# Tuning a minibinder against a DUF1905 protein

The starting design is a helical minibinder of 94 residues that rests its second and third helices against the strands and loops of its target, a bacterial DUF1905 domain-containing protein.

Target sequence: VLKMPQVVCSVGEIFPGMHCLWVPDETVNSFGKQKRVIATAAKLQWHCAFNKSKTHGYYIYLNKEKFKELNLKNGSKIKIDFKADTTDLQ

Starting binder: MKERHILKLIKLAKKAIKAKSLKQLQKRGRKFLEYLHEPKAVDVVSDKNEKEIEELVHDMIEVMEKSAKKGRKVAKKMLKLLKKELKEERRRQQ

A model of the two together, with the target as the first chain:
């Protein structure tokens, strides 16, 4: 099978009340300069973007709705499929 | 369009600058950071300013937990960068 494997990301907070998924560096690097991605976890799919923290590496932000929909808590691990988002943001 | 998103970020930064308490700064700063992290806003910052905004986001996150004064100061730096981005975006549209 030639499909990309899912990536295990840890749940955290970049700022109190701002949840995120920590993304392994190698995953982000495989996208080159492409920052916008489509994330898929279980039955949810959403648009997001890779960001970089000086102290913690790369992450994607999770709004409160996604955090609740994915039934997450800080310290949880979740498997995510990332694909490049090439849609035009006009 | 990029200008619309830059203007929204400017508005949110100005609100954070006007915060009168640490709690108010954290609330307003969080709204700024949340908008900045949306995919529609991720391309607002030009490649040439990308590292500067990454550092300012880091500073904002660190200082807003501790000091309203320092948090407002970082928000002012962010506002200055965003006004520079707005000026550059308007020139590209002309």
């Amino acid at each position: 099978v030639l499909k990309m494997p899912q990536v295990v990301c840890s749940v955290g907070e970049i700022f109190p009340g701002m949840h995120c998924l920590w993304v392994p560096d190698e995953t982000v690097n495989s996208f080159g300069k492409q920052k916008r991605v489509i994330a898929t976890a279980a039955k949810l799919q959403w648009h997001c973007a890779f960001n970089k923290s000086k102290t913690h590496g790369y992450y994607i932000y999770l709004n409160k709705e996604k955090f609740k929909e994915l039934n997450l808590k800080n310290g949880s691990k979740i498997k995510i499929d990332f694909k490049a988002d090439t849609t035009d943001l006009q | 369009m990029k200008e619309r998103h830059i203007l929204k970020l400017i508005k949110l930064a100005k609100k954070a600058i006007k915060a009168k308490s640490l709690k108010q700064l954290q609330k307003r700063g969080r709204k700024f950071l949340e908008y900045l992290h949306e995919p529609k806003a991720v391309d607002v910052v030009s490649d040439k300013n990308e590292k500067e905004i990454e550092e300012l986001v880091h500073d904002m996150i660190e200082v807003m937990e501790k000091s309203a004064k320092k948090g407002r100061k970082v928000a002012k730096k962010m506002l200055k960068l965003l006004k520079k981005e707005l000026k550059e975006e308007r020139r590209r549209q002309q």

All structures and outcomes here are model predictions, so experiments might show different effects on binding.

On binder helix 2, Arg30, Leu33 and Glu34 gather around target Met18, His37 hydrogen-bonds to target Tyr59, and Pro39 lies against target His47 and Cys48. Helix 3 covers the target's hydrophobic Ile14, Phe15 and Pro16. Each trial makes one mutation in the current lead, meaning the best design so far, and only improvements are carried forward.

## Trial 1

Problem: What does mutating Glu34 to Ile, in binder helix 2, do?

Solution: Predicted affinity hardly moves. Both side chains lie against target Met18 and Tyr61, suggesting that this contact does not need a negative charge.

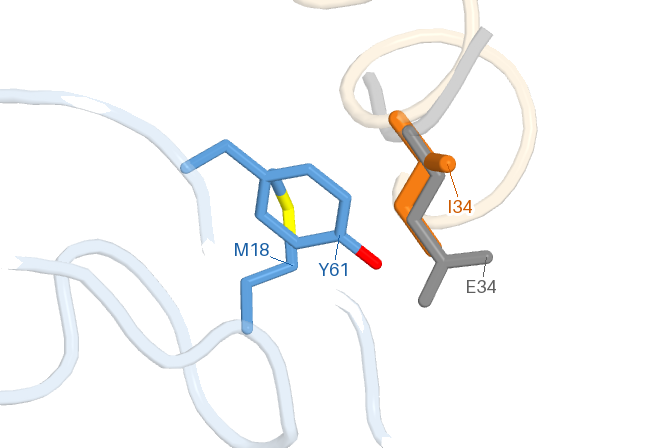
Glu34 to Ile, with the old side chain gray, the new one orange, and target Met18 and Tyr61 blue. The close-ups each come from a single predicted structure, whose polar contacts are dashed; the text follows the consensus of the predictions, so the two can differ.

## Trial 2

Problem: How does Asp43 to Ser, in a binder loop, fare?

Solution: It is about level by the score. A salt bridge to target Arg36 gives way to a glancing contact with target Leu89, so the bridge appears to contribute little.

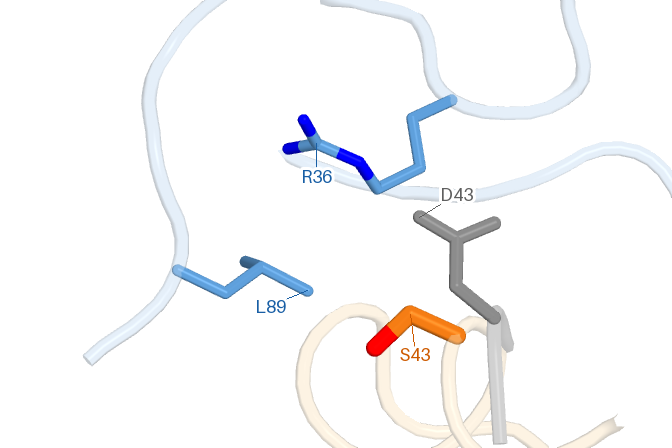
Asp43 to Ser, with target Arg36 and Leu89.

## Trial 3

Problem: What follows from Glu65 to Pro in binder helix 3?

Solution: Predicted affinity rises, and this becomes the current lead. Proline touches target Phe15 and Pro16 as glutamate does, but its nonpolar ring may suit them better than a carboxylate. Binder Arg30, Leu33 and His37 also gain contacts, though each of these appears in an earlier trial without benefit.

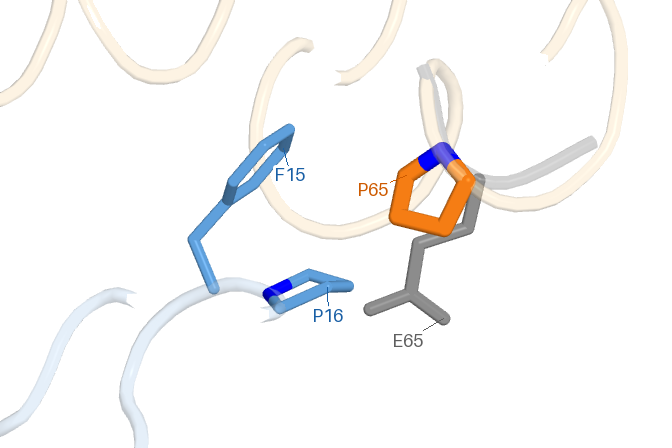
Glu65 to Pro, with target Phe15 and Pro16.

## Trial 4

Problem: What is the effect of Glu85 to Asp in binder helix 4?

Solution: The mutant is a far poorer predicted binder. Neither residue has a lasting contact with the target, yet binder Arg30 loses its packing against target Phe15 and Gly17, and binder His37 leaves target Met18. Aspartate favors helices less than glutamate does, so it may disturb the interface through the fold.

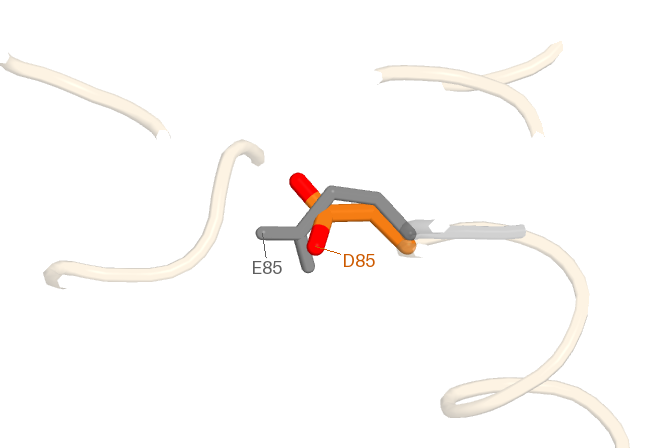
Glu85 to Asp, with the old binder overlaid on the new pose and no target residue near enough to draw.

## Trial 5

Problem: How does Glu54 to Gln, in binder helix 3, compare with the current lead?

Solution: It is inferior by the score. A faint contact with target Lys52 disappears, as does that between binder His37 and target Met18. Removing the negative charge may cost some attraction to the lysine.

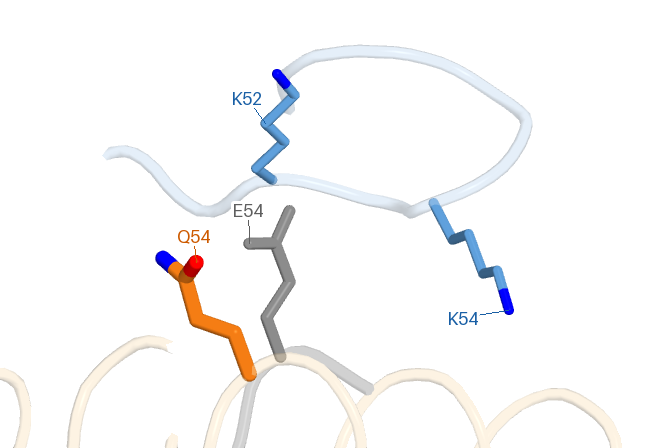
Glu54 to Gln, with target Lys52 and Lys54.

## Trial 6

Problem: What happens on mutating His37 to Gln in binder helix 2?

Solution: Predicted affinity falls. Glutamine keeps the contacts with target Asn51, Tyr59 and Tyr61, including the Tyr59 hydrogen bond, and adds a backbone hydrogen bond with Asn51, but loses target Met18. The flat histidine ring probably fits among methionine and tyrosines better than a flexible amide.

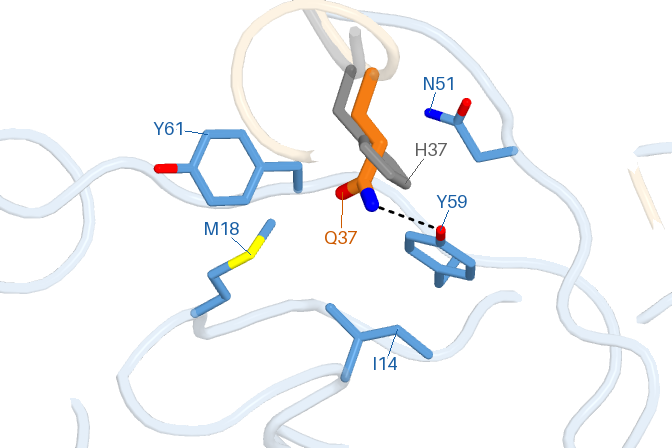
His37 to Gln, with target Ile14, Met18, Asn51, Tyr59 and Tyr61.

## Trial 7

Problem: What does Val42 to Ile, at the end of binder helix 2, do?

Solution: The two designs are comparable predicted binders. Either residue rests against target Lys35, Arg36 and Ala49, and the extra carbon finds no new partner.

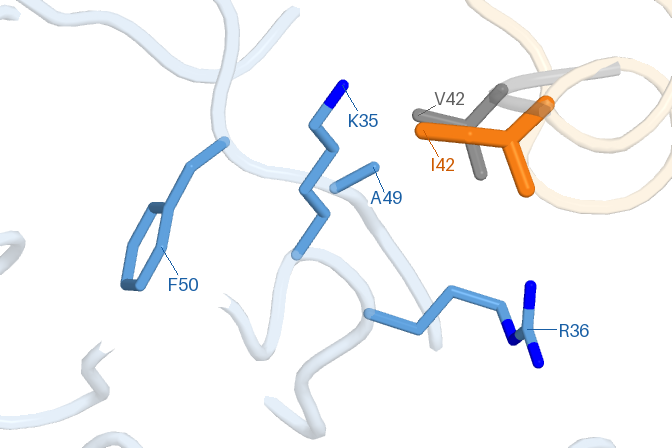
Val42 to Ile, with target Lys35, Arg36, Ala49 and Phe50.

## Trial 8

Problem: How does Ile53 to Met, in binder helix 3, fare?

Solution: It is superior by the score and joins Pro65 in the current lead. Neither residue holds a contact with the target, so contacts do not explain the gain. Unbranched methionine might sit more comfortably within the binder's own helices.

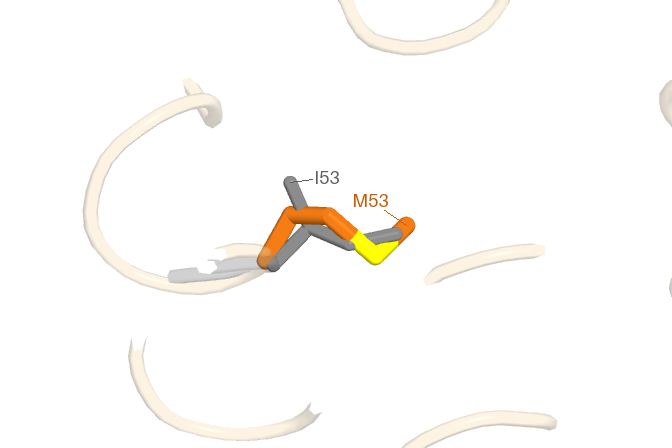
Ile53 to Met, with no target residue near enough to draw.

## Trial 9

Problem: What follows from Pro39 to Val in binder helix 2?

Solution: The result is a far better predicted binder and becomes the current lead. Proline lies against target Arg36, His47 and Cys48, whereas valine has no persistent target contact, and the interface rearranges. Binder Lys2 now touches target Gln90, binder His5 hydrogen-bonds to that residue's backbone, and binder Glu38 meets target Tyr61. Meanwhile binder His37 leaves target Asn51, and binder Val42 leaves target Arg36 and Ala49.

Proline lacks the backbone NH needed for helical hydrogen bonding, so replacing it here may let helix 2 settle into a more favorable arrangement.

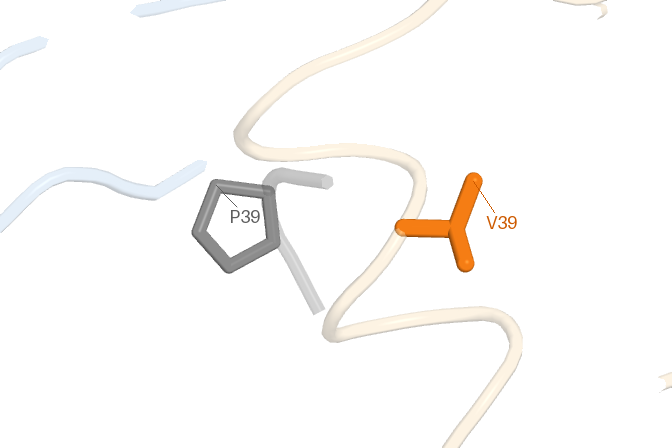
Pro39 to Val, with the old binder overlaid on the new pose and no target residue near enough to draw.

## Trial 10

Problem: What is the effect of Leu33 to Ala in binder helix 2?

Solution: Predicted affinity falls. Leucine spans target Phe15 and Met18, while alanine reaches only Met18, probably leaving this hydrophobic patch less well covered.

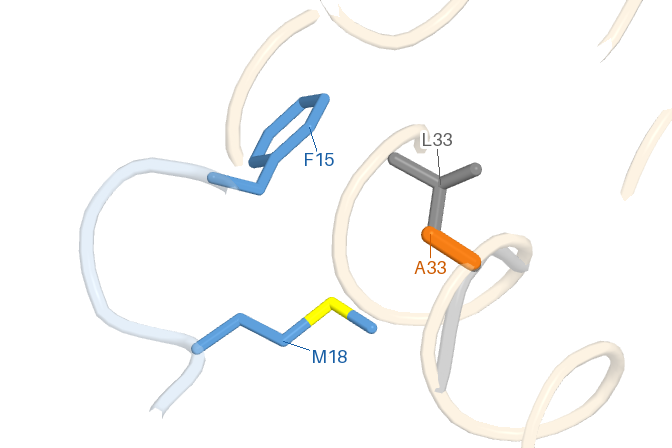
Leu33 to Ala, with target Phe15 and Met18.

## Trial 11

Problem: How does Glu34 to Gln, in binder helix 2, compare with the current lead?

Solution: It is roughly equal by the score. The amide keeps the acid's contacts with target Met18 and Tyr61. As with isoleucine, the charge seems dispensable.

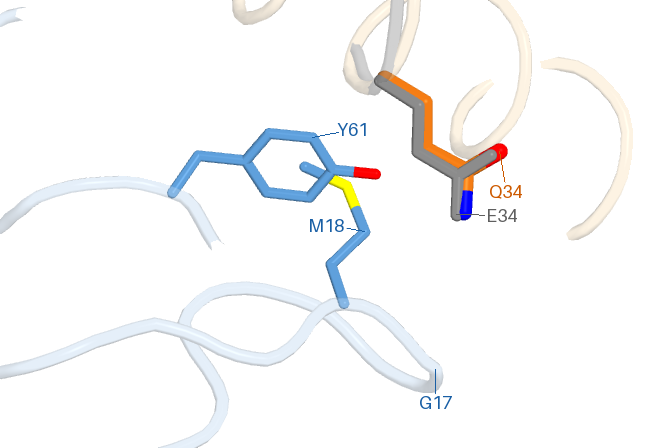
Glu34 to Gln, with target Gly17, Met18 and Tyr61.

## Trial 12

Problem: What happens on mutating His58 to Tyr in binder helix 3?

Solution: Predicted affinity holds steady. Both rings lie against target Lys54, and tyrosine's added contact with the small, polar target Ser53 brings no evident benefit.

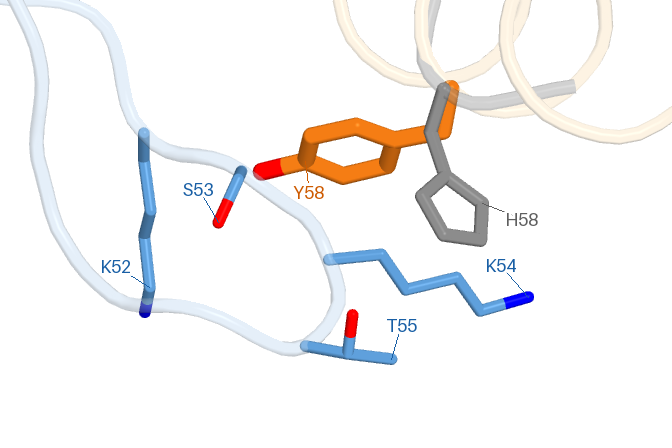
His58 to Tyr, with target Lys52, Ser53, Lys54 and Thr55.

## Trial 13

Problem: What does Asp43 to Tyr, in the binder loop after helix 2, do?

Solution: It gives a poorer predicted binder. In the current lead, aspartate only grazes target Arg36 and Leu89, and tyrosine adds just a brush with target Gln90. However, binder Arg4, His5 and Val42 all lose their hydrogen bonds to the Gln90 backbone. Since serine is tolerated in the starting design, the ring's bulk is a likelier cause than the lost charge.

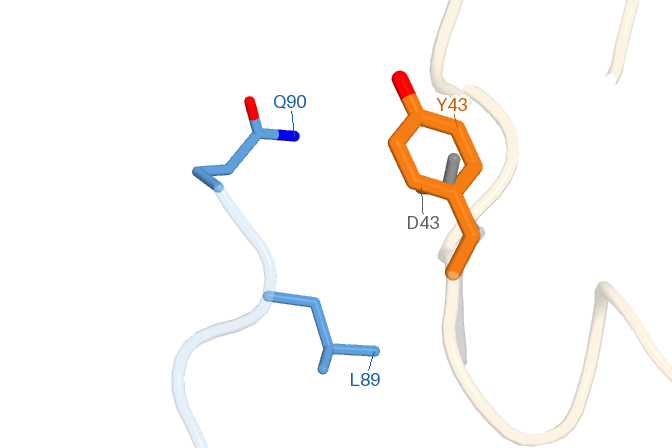
Asp43 to Tyr, with target Leu89 and Gln90.

## Trial 14

Problem: How does Ala41 to Glu, in binder helix 2, fare?

Solution: By the score, it is inferior. Both residues touch target His47 and Cys48, but hydrogen bonds vanish from binder Arg4 and His5 to target Gln90, and from binder Glu38 to target Asn63. A longer, charged side chain may push these partners out of alignment.

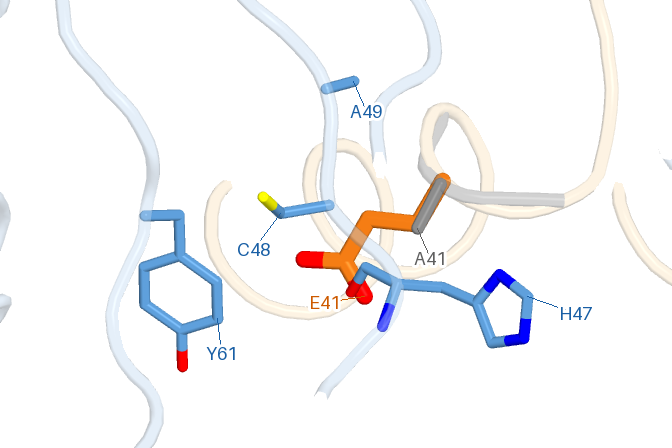
Ala41 to Glu, with target His47, Cys48, Ala49 and Tyr61.

## Trial 15

Problem: What follows from Arg30 to Lys in binder helix 2?

Solution: Predicted affinity is essentially unchanged. Lysine still lies against target Phe15 and Gly17, and the hydrogen bond to the target backbone moves from Pro16 to Gly17. Keeping such a bond may be why it can afford to lose target Met18 and approach the like-charged target Lys64.

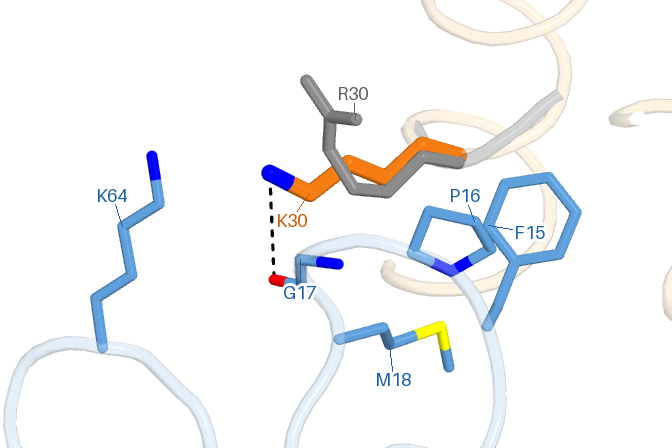
Arg30 to Lys, with target Phe15, Pro16, Gly17, Met18 and Lys64.

## Trial 16

Problem: What is the effect of Glu62 to Lys in binder helix 3?

Solution: The designs are about even by the score. Glutamate only skims target Thr55 and lysine has no stable contact, so the charge reversal seems too peripheral to matter.

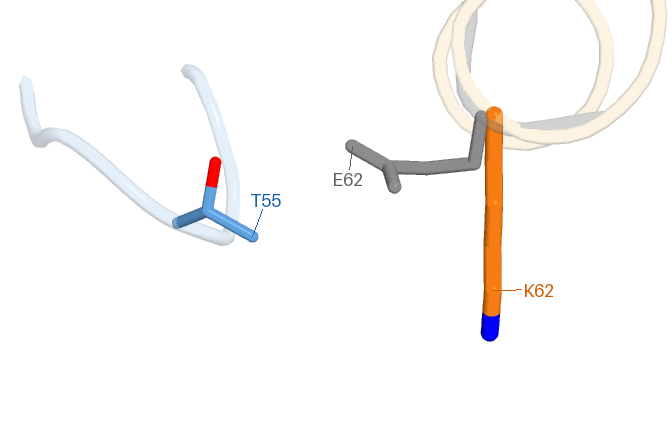
Glu62 to Lys, with target Thr55.

## Trial 17

Problem: What happens on mutating Val42 to Tyr in binder helix 2?

Solution: The mutant is a similar predicted binder. Tyrosine retains valine's packing and backbone-to-backbone hydrogen bond with target Gln90, and also reaches target His47. Target Lys64 gains a salt bridge with binder Glu34 but lies near the positive binder Arg30, effects that may offset each other.

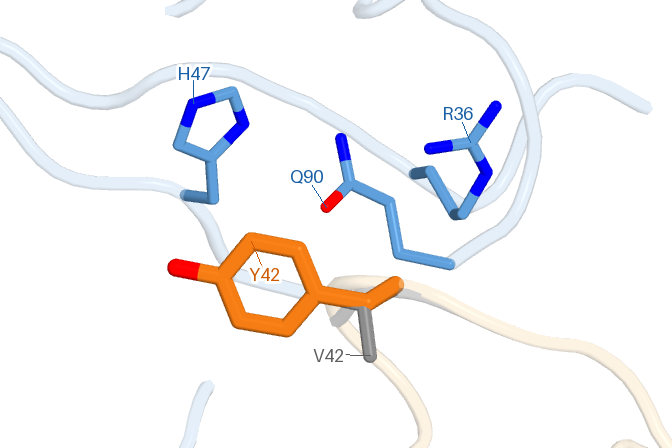
Val42 to Tyr, with target Arg36, His47 and Gln90.

## Trial 18

Problem: How does Ile61 to Val, in binder helix 3, fare?

Solution: Little changes in predicted affinity. Valine is a carbon smaller but still reaches target Ile14 and Phe15, apparently preserving enough hydrophobic contact.

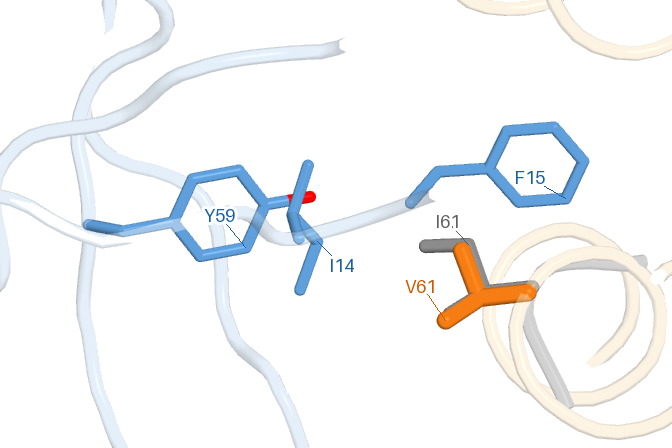
Ile61 to Val, with target Ile14, Phe15 and Tyr59.

## Trial 19

Problem: What does Val42 to Ile do in helix 2 now that the binder carries Met53 and Val39?

Solution: It is again level by the score. Both residues lie against target Gln90 and share a backbone-to-backbone hydrogen bond with it, an interaction that needs no particular side chain.

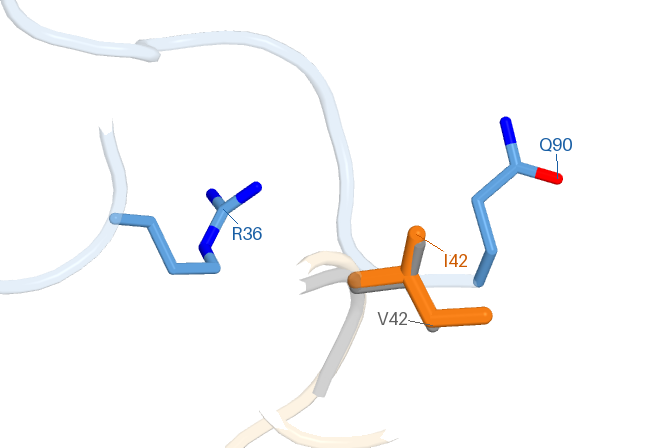
Val42 to Ile, with target Arg36 and Gln90.

## The final design and what the target wants

The best design carries Glu65 to Pro, Ile53 to Met and Pro39 to Val. It is a far better predicted binder than the start, and its interface is modelled with confidence.

Final binder: MKERHILKLIKLAKKAIKAKSLKQLQKRGRKFLEYLHEVKAVDVVSDKNEKEMEELVHDMIEVMPKSAKKGRKVAKKMLKLLKKELKEERRRQQ

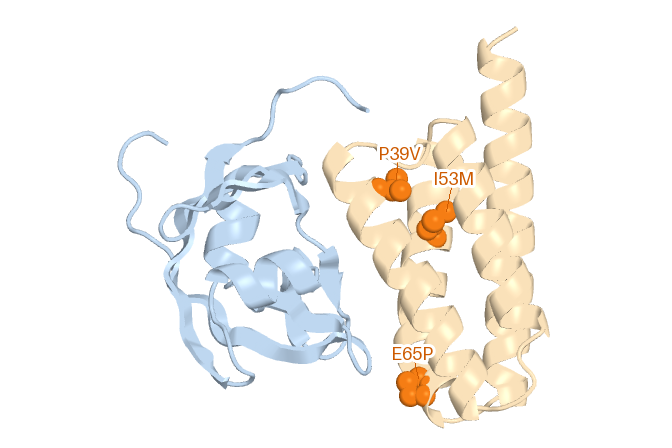
The final complex, with the target pale blue, the binder pale orange and the mutated side chains as orange spheres.

The predictions favor nonpolar cover for target Ile14, Phe15, Pro16 and Met18. The binder supplies it with leucine rather than alanine at 33, isoleucine or valine at 61, Met64, and proline rather than glutamate at 65. Beside that patch, they favor histidine over glutamine at binder position 37, against target Tyr59 and Tyr61, and accept arginine or lysine at 30 as a hydrogen-bond donor to the target backbone.

They also favor the arrangement in which binder Arg4, His5 and Val42 hold the backbone of target Gln90. This goes with valine rather than proline at binder position 39, a small residue at 41 and no bulky ring at 43. Binder positions 34, 42, 58 and 62 tolerate the substitutions tried. Away from the main contacts, the predictions favor methionine at 53 and argue against neutralizing Glu54 or shortening Glu85 to aspartate.